User: A phenylalanine on a helix stands out at this site on the target, an NADPH-dependent FMN reductase-like domain-containing protein from Bacteroidales. The binder is a nanobody, and both chains are numbered sequentially, without antibody numbering.

Target: MKIVILTGSPRKKGNSNYLAEQFAKGANNAGHEVFVFDCVKQKVGGCLACDFCEMNGPCSQKDDFTNILRPQLETADMIVLVSPIYYYGLSSQLKAVIDRFYALNGSMRNKKSALLVTMADTNNATAFSAVDYYHALGRYLGWKNVGEVIGKGLWGKADALGSPAANNAYELGKSL

Starting nanobody: EVQLVESGGGLVQAGGSLRLSCVASGITISSNMMAWYRQPPGNERDWVATIFESNALYADSVKGRFTVSRDNAKNTLYLQMNSLEPEDTATYYCWDYDNQIWGQGTLVTVSS

A model of the two together, with the target as the first chain:
């Protein structure tokens, strides 16, 4: 199947991006097609609430969301959200991309999904609000949640290497 | 050794009920964020329910029919499944978010 991974880390070599790499490696080994979109590096503006697209049409913004990501999303079977936990939520850069789903709302329905998040905190209460948000988003879009990986206690660059979370991300991708 | 062991699966007619158990050993799960997933034959795992402290979240397909709970004295997670339907047929797994481990699974078959 075709899998689109949305990465929201400001750090190119951050721990959450490493989880995305491990997931992609596992999914590729299982014979799936993986497309990775860097929500931070690419030029994506937040939704302007202009309603030009009427939830199912061209977006007024001709940025990397429209020109690069949208064609990939329209054909995707699965969406993987990847982010550090910042202030109990997903990164602002990933959220900006999620808000742009409005232009292709119908096309975003009924996909498979997964969540990969990282945090410095070791207490899952810090991640609970982000997980609850992801579940609510999935309910609205009719997504089939196939797995969640929470990498906790990951402070510095490269702390995810060899971690249980990195292995779980790989195995989740491979199990598809 | 740390492990999760599910039990309570079996064959049941549509409209029936089952209660699944997930017993933890080598760890204490009383304060852990825990989940139930299920894997229908020939498909990927699908999220069913999550519990943390007194809060519970459910997939829309099971809301109102399934209840996740735990007994801290027995170090056990439960899934009460009521009004079972053939589409509930799957292998059910428990997941511990804190230790990031899966159980071995228990098969539930719902006949029409």
């Amino acid at each position: 199947m075709k899998i689109v991974i949305l990465t929201g880390s400001p750090r190119k070599k951050g721990n959450s991006n490493y989880l995305a790499e491990q997931f992609a490696k596992g999914a590729n080994n299982a014979g799936h097609e993986v497309f990775v979109f860097d929500c931070v590096k690419q030029k994506v503006g937040g939704c302007l609430a202009c309603d030009f697209c009427e939830m199912n049409g061209p977006c007024s913004q001709k940025d990397d969301f429209t020109n690069i990501l949208r064609p990939q999303l329209e054909t995707a079977d699965m969406i993987v959200l990847v982010s550090p936990i910042y202030y109990y939520g997903l990164s602002s850069q990933l959220k900006a991309v999620i808000d742009r789903f409005y232009a292709l709302n119908g096309s975003m329905r009924n996909k498979k999904s997964a969540l990969l998040v990282t945090m410095a905190d070791t207490n899952n209460a810090t991640a609970f609000s982000a997980v609850d948000y992801y579940h609510a988003l999935g309910r609205y879009l009719g997504w089939k949640n196939v797995g969640e990986v929470i990498g906790k206690g990951l402070w510095g660059k490269a702390d995810a290497l060899g971690s249980p979370a990195a292995n779980n991300a790989y195995e989740l991708g491979k199990s598809l | 050794e740390v492990q999760l062991v599910e039990s309570g699966g079996g064959l049941v007619q549509a409209g029936g009920s089952l209660r699944l158990s997930c017993v933890a050993s080598g760890i204490t799960i009383s304060s852990n964020m825990m989940a139930w997933y299920r894997q229908p034959p020939g498909n990927e795992r699908d999220w069913v329910a999550t519990i943390f402290e007194s809060n519970a979240l459910y997939a829309d397909s099971v809301k109102g029919r399934f209840t996740v709970s735990r007994d801290n004295a027995k170090n056990t997670l439960y899934l009460q499944m009521n009004s079972l339907e053939p589409e509930d047929t799957a292998t059910y797994y428990c997941w511990d978010y804190d230790n990031q481990i899966w159980g071995q699974g228990t098969l539930v078959t719902v006949s029409s």

What kind of evidence is there?

Advisor: Every structure and outcome here is a computed prediction, untested by experiment. Each mutant is compared with the baseline, the best design so far.

User: What does p.Asp98Gln do in the nanobody's CDR3?

Advisor: It is predicted to be deleterious. The replacement removes a negative charge, but neither design docks reliably, so contacts cannot explain the result.

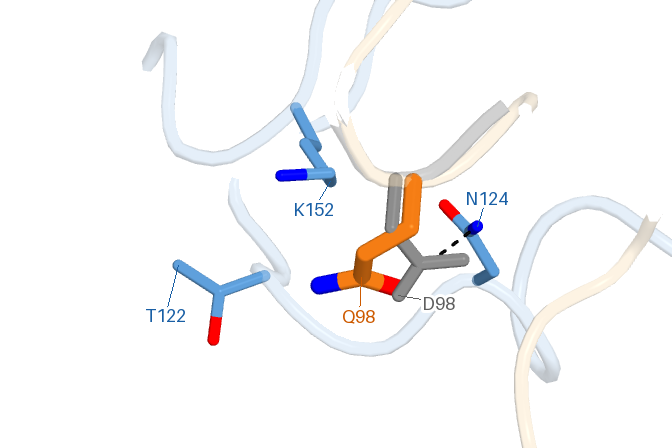
Here p.Asp98Gln appears with target Thr122, Asn124 and Lys152, the old side chain gray, the new orange and target residues blue. Each close-up shows one of several predicted models, with close polar atoms joined by dashes; the description keeps to bonds found in a majority of the models.

User: And p.Leu57Asp, in CDR2?

Advisor: Computed binding goes up greatly, and this mutant becomes the baseline. The nanobody now settles into a pose, with Asp57 forming a salt bridge to target Arg139 and a hydrogen bond to His135. These bonds, impossible for leucine, seem to outweigh repulsion from nearby target Asp132.

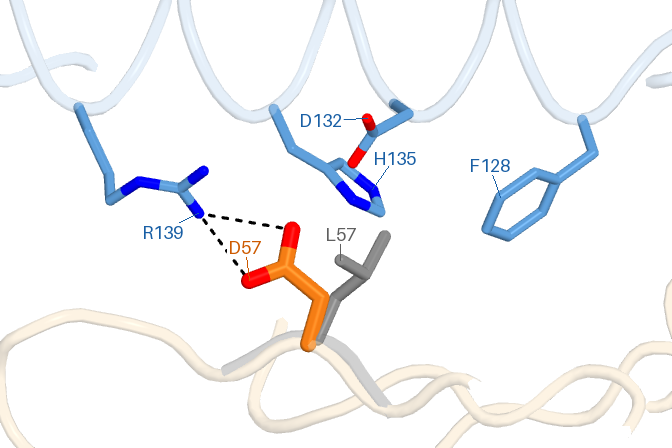
The p.Leu57Asp replacement is shown with target Phe128, Asp132, His135 and Arg139.

User: What about p.Asn55Arg, in the same loop?

Advisor: It is predicted to be neutral, so the baseline stays. Both side chains rest against target Phe128, that helix phenylalanine, and the added charge finds no partner.

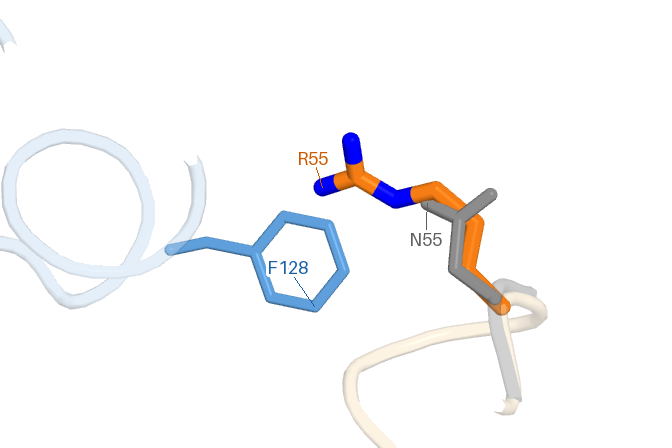
The view shows p.Asn55Arg with target Phe128.

User: How does p.Tyr97Phe fare in CDR3?

Advisor: This mutant is a poorer predicted binder. The ring still lies against target Glu148 and Ile150, but removing the hydroxyl eliminates the hydrogen bond to Glu148, the likely cost.

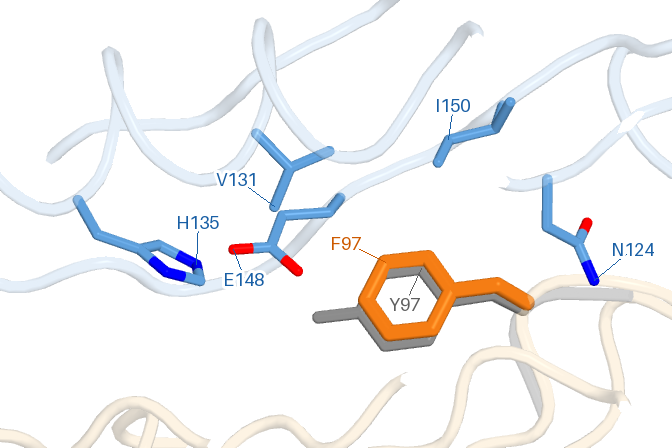
Target Glu148, His135 and Ile150 accompany p.Tyr97Phe.

User: And adding a hydroxyl in CDR2, with p.Phe52Tyr?

Advisor: Computed binding hardly changes, and the replacement is not kept. Tyrosine retains contact with target Ala125 and Phe128, lets go of Asn124 and adds no hydrogen bond.

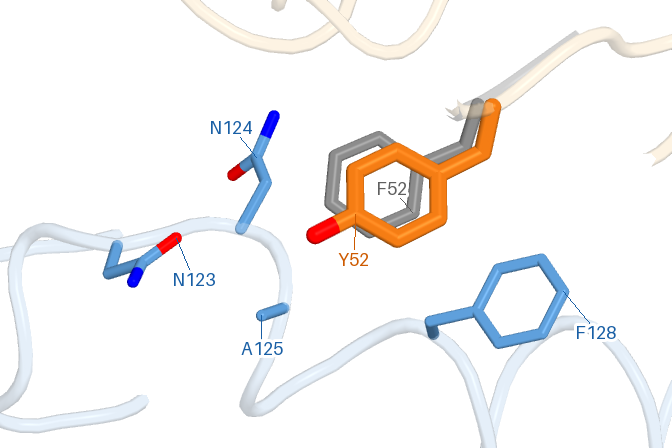
Here p.Phe52Tyr is drawn with target Asn124, Ala125 and Phe128.

User: What happens with p.Asp57Trp and p.Trp95Gln together?

Advisor: They are expected to hurt badly. No dependable pose remains. Tryptophan cannot reproduce Asp57's salt bridge to target Arg139, whereas CDR3's Trp95 only grazes target Glu148 in the baseline. Either replacement could be responsible, since they come together.

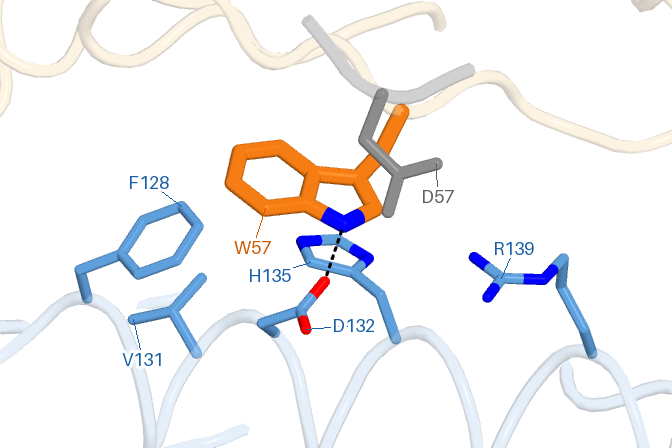
The p.Asp57Trp replacement appears with target Asp132, His135 and Arg139.

User: How about p.Asn55Arg with p.Gln100Met?

Advisor: The pair is predicted to be beneficial, and both enter the baseline. Position 55 still touches target Phe128. In CDR3, Met100 gives up glutamine's hydrogen bond to the target's Ile150 backbone and nestles against Pro164 and Ala165, keeping its own backbone bond to Asn168. Since Arg55 alone is neutral, methionine's fit to this nonpolar patch is the likelier cause.

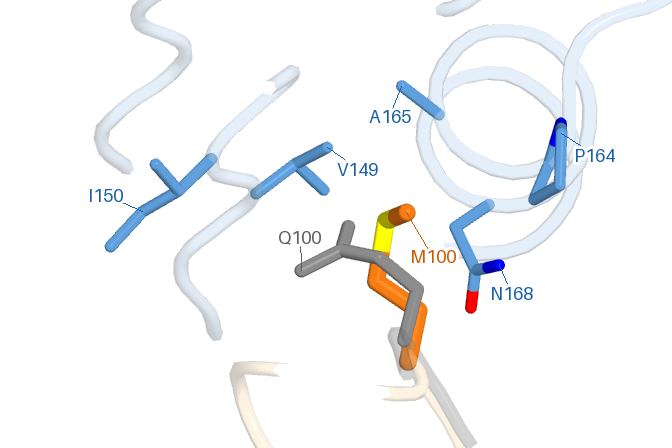
This close-up shows p.Gln100Met with target Ile150, Pro164, Ala165 and Asn168.

User: What do p.Trp95Arg and p.Tyr97Lys do together?

Advisor: Computed binding goes down sharply. The mutant has no reliable pose. Positive charges might seem suited to target Glu148, but they replace two aromatic rings, including the tyrosine that bonds to it. Their separate effects are unresolved here.

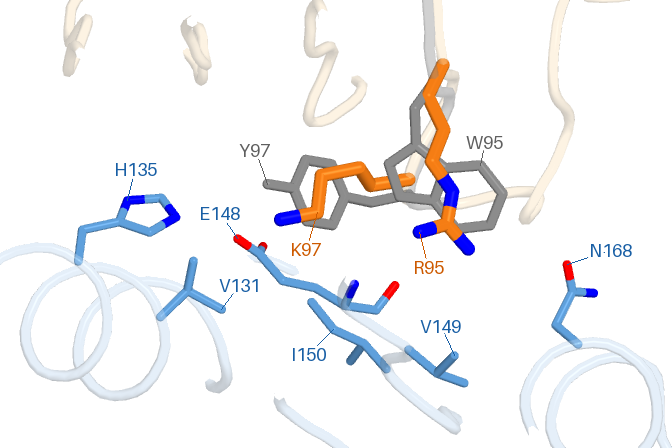
Laid onto the earlier design's pose, p.Tyr97Lys and p.Trp95Arg appear with target Glu148, Ile150 and Asn168.

User: And p.Phe52Gly?

Advisor: It is expected to hurt. Phenylalanine covers target Asn124, Ala125 and Phe128, while glycine merely brushes Phe128. A new backbone hydrogen bond from nanobody Ser31 to Asn124 apparently cannot make up for the ring.

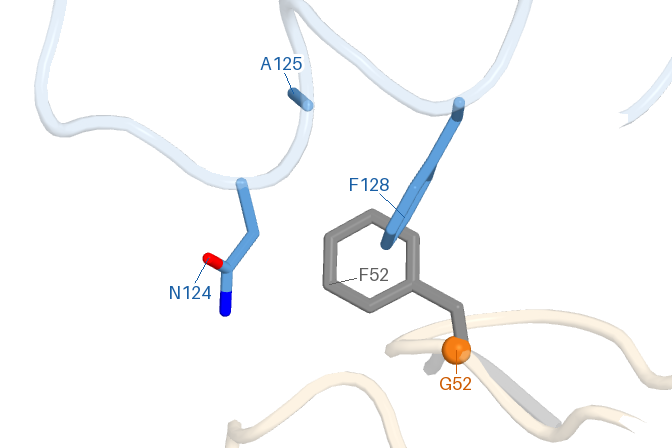
Target Asn124, Ala125 and Phe128 are shown with p.Phe52Gly.

User: What about p.Tyr97Val?

Advisor: That makes a much poorer predicted binder. Valine reaches target Ile150 but neither touches nor bonds to Glu148. Nanobody Met33 and Thr50 also lose target Val131 and His135, respectively, although Met100 gains packing against Asn168. The short side chain may unsettle the wider interface.

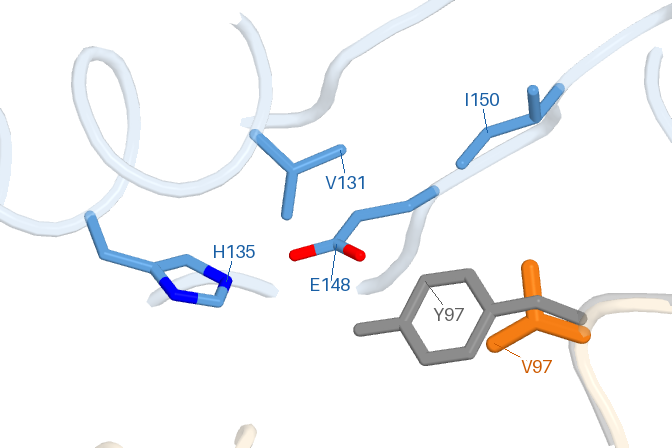
The view shows p.Tyr97Val with target Val131, His135, Glu148 and Ile150.

User: How does p.Trp95Arg do alone?

Advisor: It is predicted to be strongly deleterious. Tryptophan only skims target Glu148 and Asn168, whereas arginine hydrogen-bonds to Asn168. Nanobody Met33 and Met100 gain contacts too, while Thr50 loses target His135. These changes hardly explain so large a drop; perhaps tryptophan supports the nanobody's own shape.

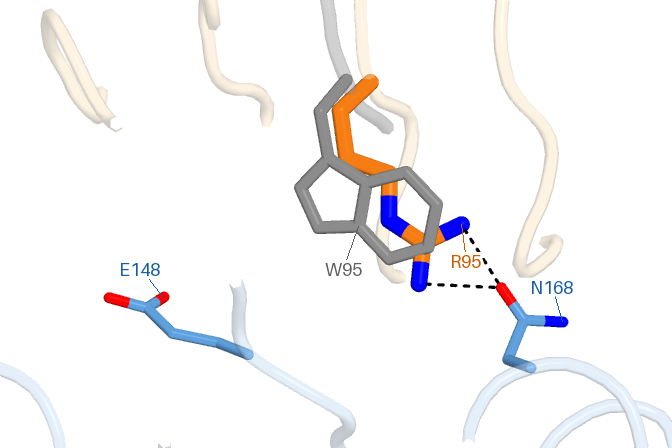
Here p.Trp95Arg is drawn with target Glu148 and Asn168.

User: And p.Phe52Tyr with p.Tyr97Trp?

Advisor: Computed binding goes down steeply. Yet Tyr52 adds a hydrogen bond to the target's Ala125 backbone, and Trp97 keeps the Glu148 bond and Ile150 packing while reaching Ala127 and Val131. The contacts do not account for the loss. Tryptophan's bulk is a suspect, but that replacement is not isolated.

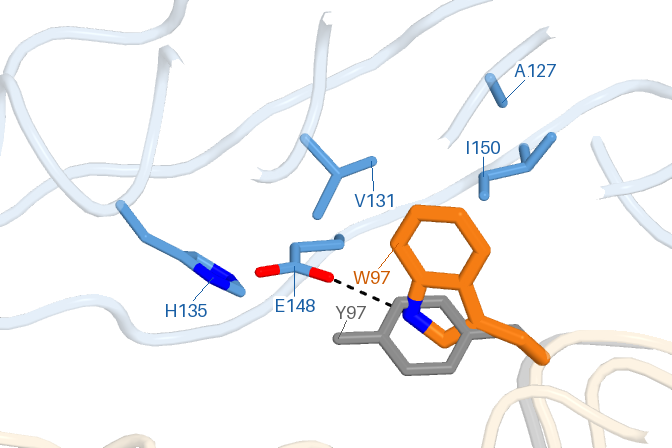
The p.Tyr97Trp replacement appears with target Ala127, Val131, Glu148 and Ile150.

User: What does p.Tyr97His do?

Advisor: It is predicted to be neutral, and the baseline keeps tyrosine. Histidine preserves the hydrogen bond to target Glu148 and the packing against Glu148 and Ile150, while nanobody Met33 also reaches Ile150. A modest ring that donates a hydrogen bond seems sufficient.

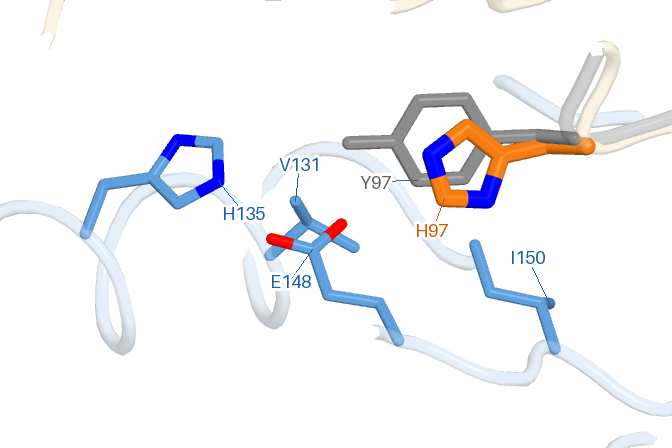
Target Glu148 and Ile150 accompany p.Tyr97His.

User: How about p.Glu53Asp, in CDR2?

Advisor: This mutant is a better predicted binder and becomes the baseline. Glutamate has no lasting target contact, but the shorter aspartate leans on target Phe128, which nanobody Arg55 leaves. Nanobody Phe52 shifts from target Ala125 to Val131, Met33 gains Ile150, and Trp95 settles against Asn168. With charge unchanged, the benefit plausibly comes from this repacking.

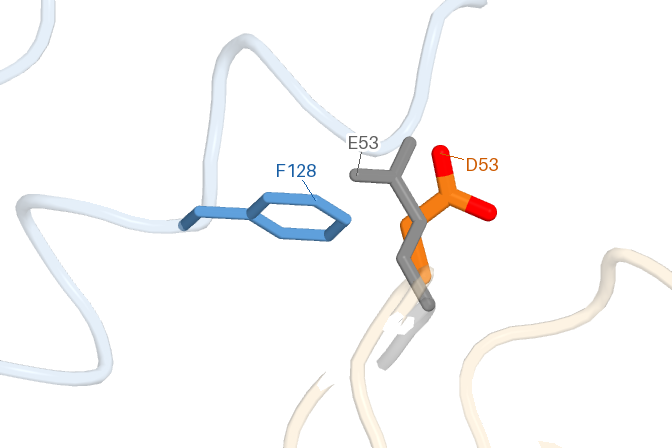
This close-up shows p.Glu53Asp with target Phe128.

User: And p.Phe52Tyr on this baseline?

Advisor: Here it is expected to hurt. Phe52 lies against target Phe128, Val131 and Asp132; tyrosine keeps Phe128 but moves toward Asn124 and Ala125, bonding to the latter's backbone. Nanobody Arg55 returns to Phe128 and loses the baseline's salt bridge to Asp132, while Asp53 loses Phe128 and Met33 loses Ile150. The hydroxyl seems to undo the repacking, which could explain why it is harmless before Asp53 arrives.

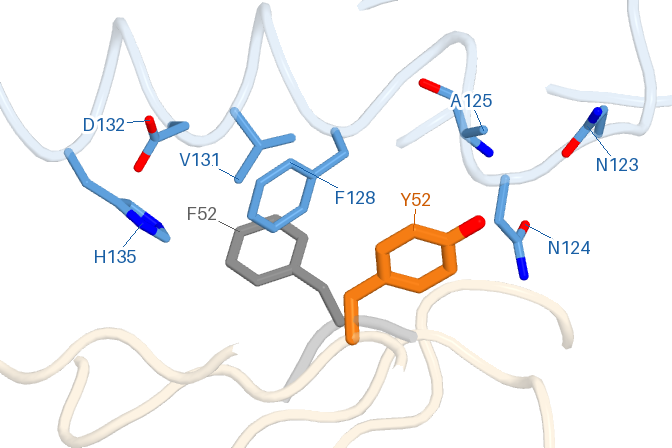
The view shows p.Phe52Tyr with target Asn124, Ala125, Phe128, Val131 and Asp132.

User: What about p.Met100Gln?

Advisor: Computed binding goes down a long way. Glutamine keeps the backbone bond to target Asn168 but loses Pro164 and Ala165, and the repacking around nanobody Met33, Phe52, Asp53 and Arg55 reverts. This reversal isolates methionine's contribution and supports a preference for nonpolar contact here.

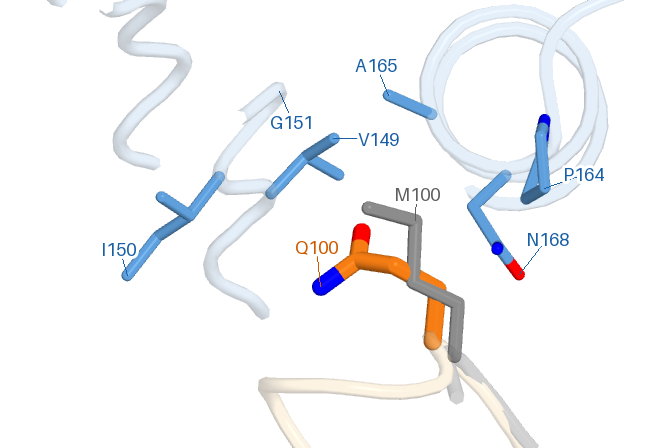
Here p.Met100Gln is drawn with target Pro164, Ala165 and Asn168.

User: And p.Thr50Asp, in CDR2?

Advisor: It is predicted to be severely deleterious. Threonine sits against target His135, while the mutant has no trustworthy pose. Burying a negative charge there may be costly, though no contacts are available to confirm that.

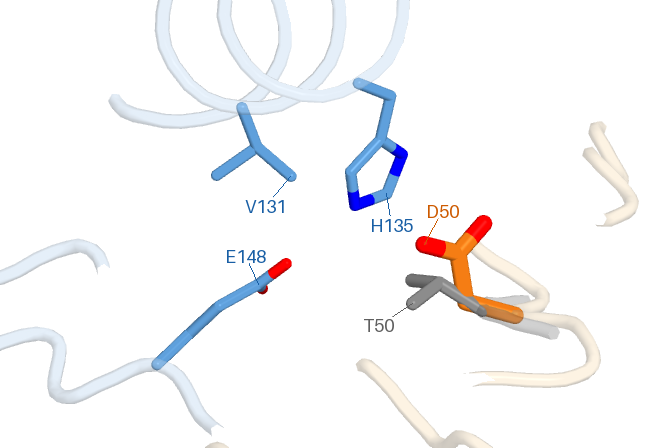
Target Val131, His135 and Glu148 appear with p.Thr50Asp.

User: Which design is best overall?

Advisor: The one carrying p.Glu53Asp, p.Asn55Arg, p.Leu57Asp and p.Gln100Met. It is a far better predicted binder than the start, with moderate confidence in its modelled interface.

Its sequence is: EVQLVESGGGLVQAGGSLRLSCVASGITISSNMMAWYRQPPGNERDWVATIFDSRADYADSVKGRFTVSRDNAKNTLYLQMNSLEPEDTATYYCWDYDNMIWGQGTLVTVSS

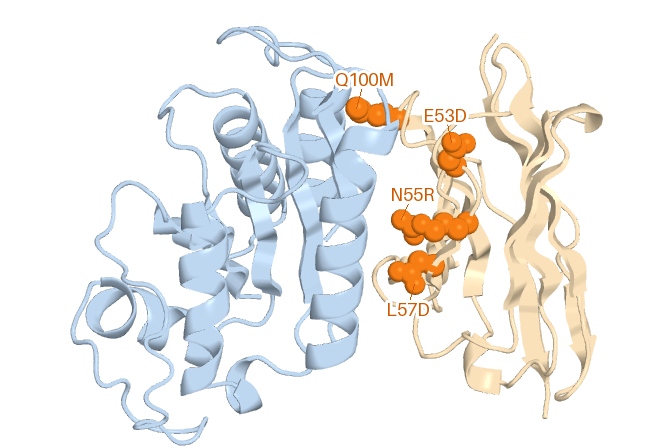
The whole final complex shows the target in pale blue, the nanobody in pale orange and side chains changed from the start as orange spheres.

User: What does this target want from a binder?

Advisor: The predictions favor a mix of matched polar groups and snug nonpolar packing. On the target's helix, His135 and Arg139 suit aspartate at nanobody position 57, while Phe128 and Val131 suit phenylalanine at 52, helped by the short aspartate at 53. Arg55 pairs with target Asp132, though its own benefit is unproven.

Target Glu148 and Ile150 favor a hydrogen-bonding ring at nanobody position 97, either tyrosine or histidine. Target Pro164 and Ala165 favor methionine over glutamine at 100. Nanobody Thr50, Trp95 and Asp98 are best retained, the last bonding to target Asn124 and Lys152 in the final model. Framework residues Tyr37, Glu44 and Trp47 also contact the target, but no mutant probes them.

The predictions argue against aspartate at nanobody position 50, arginine at 95, phenylalanine or valine at 97, and glycine at 52, where tyrosine is also unfavorable once Asp53 is present. Extra contacts alone do not guarantee better computed binding.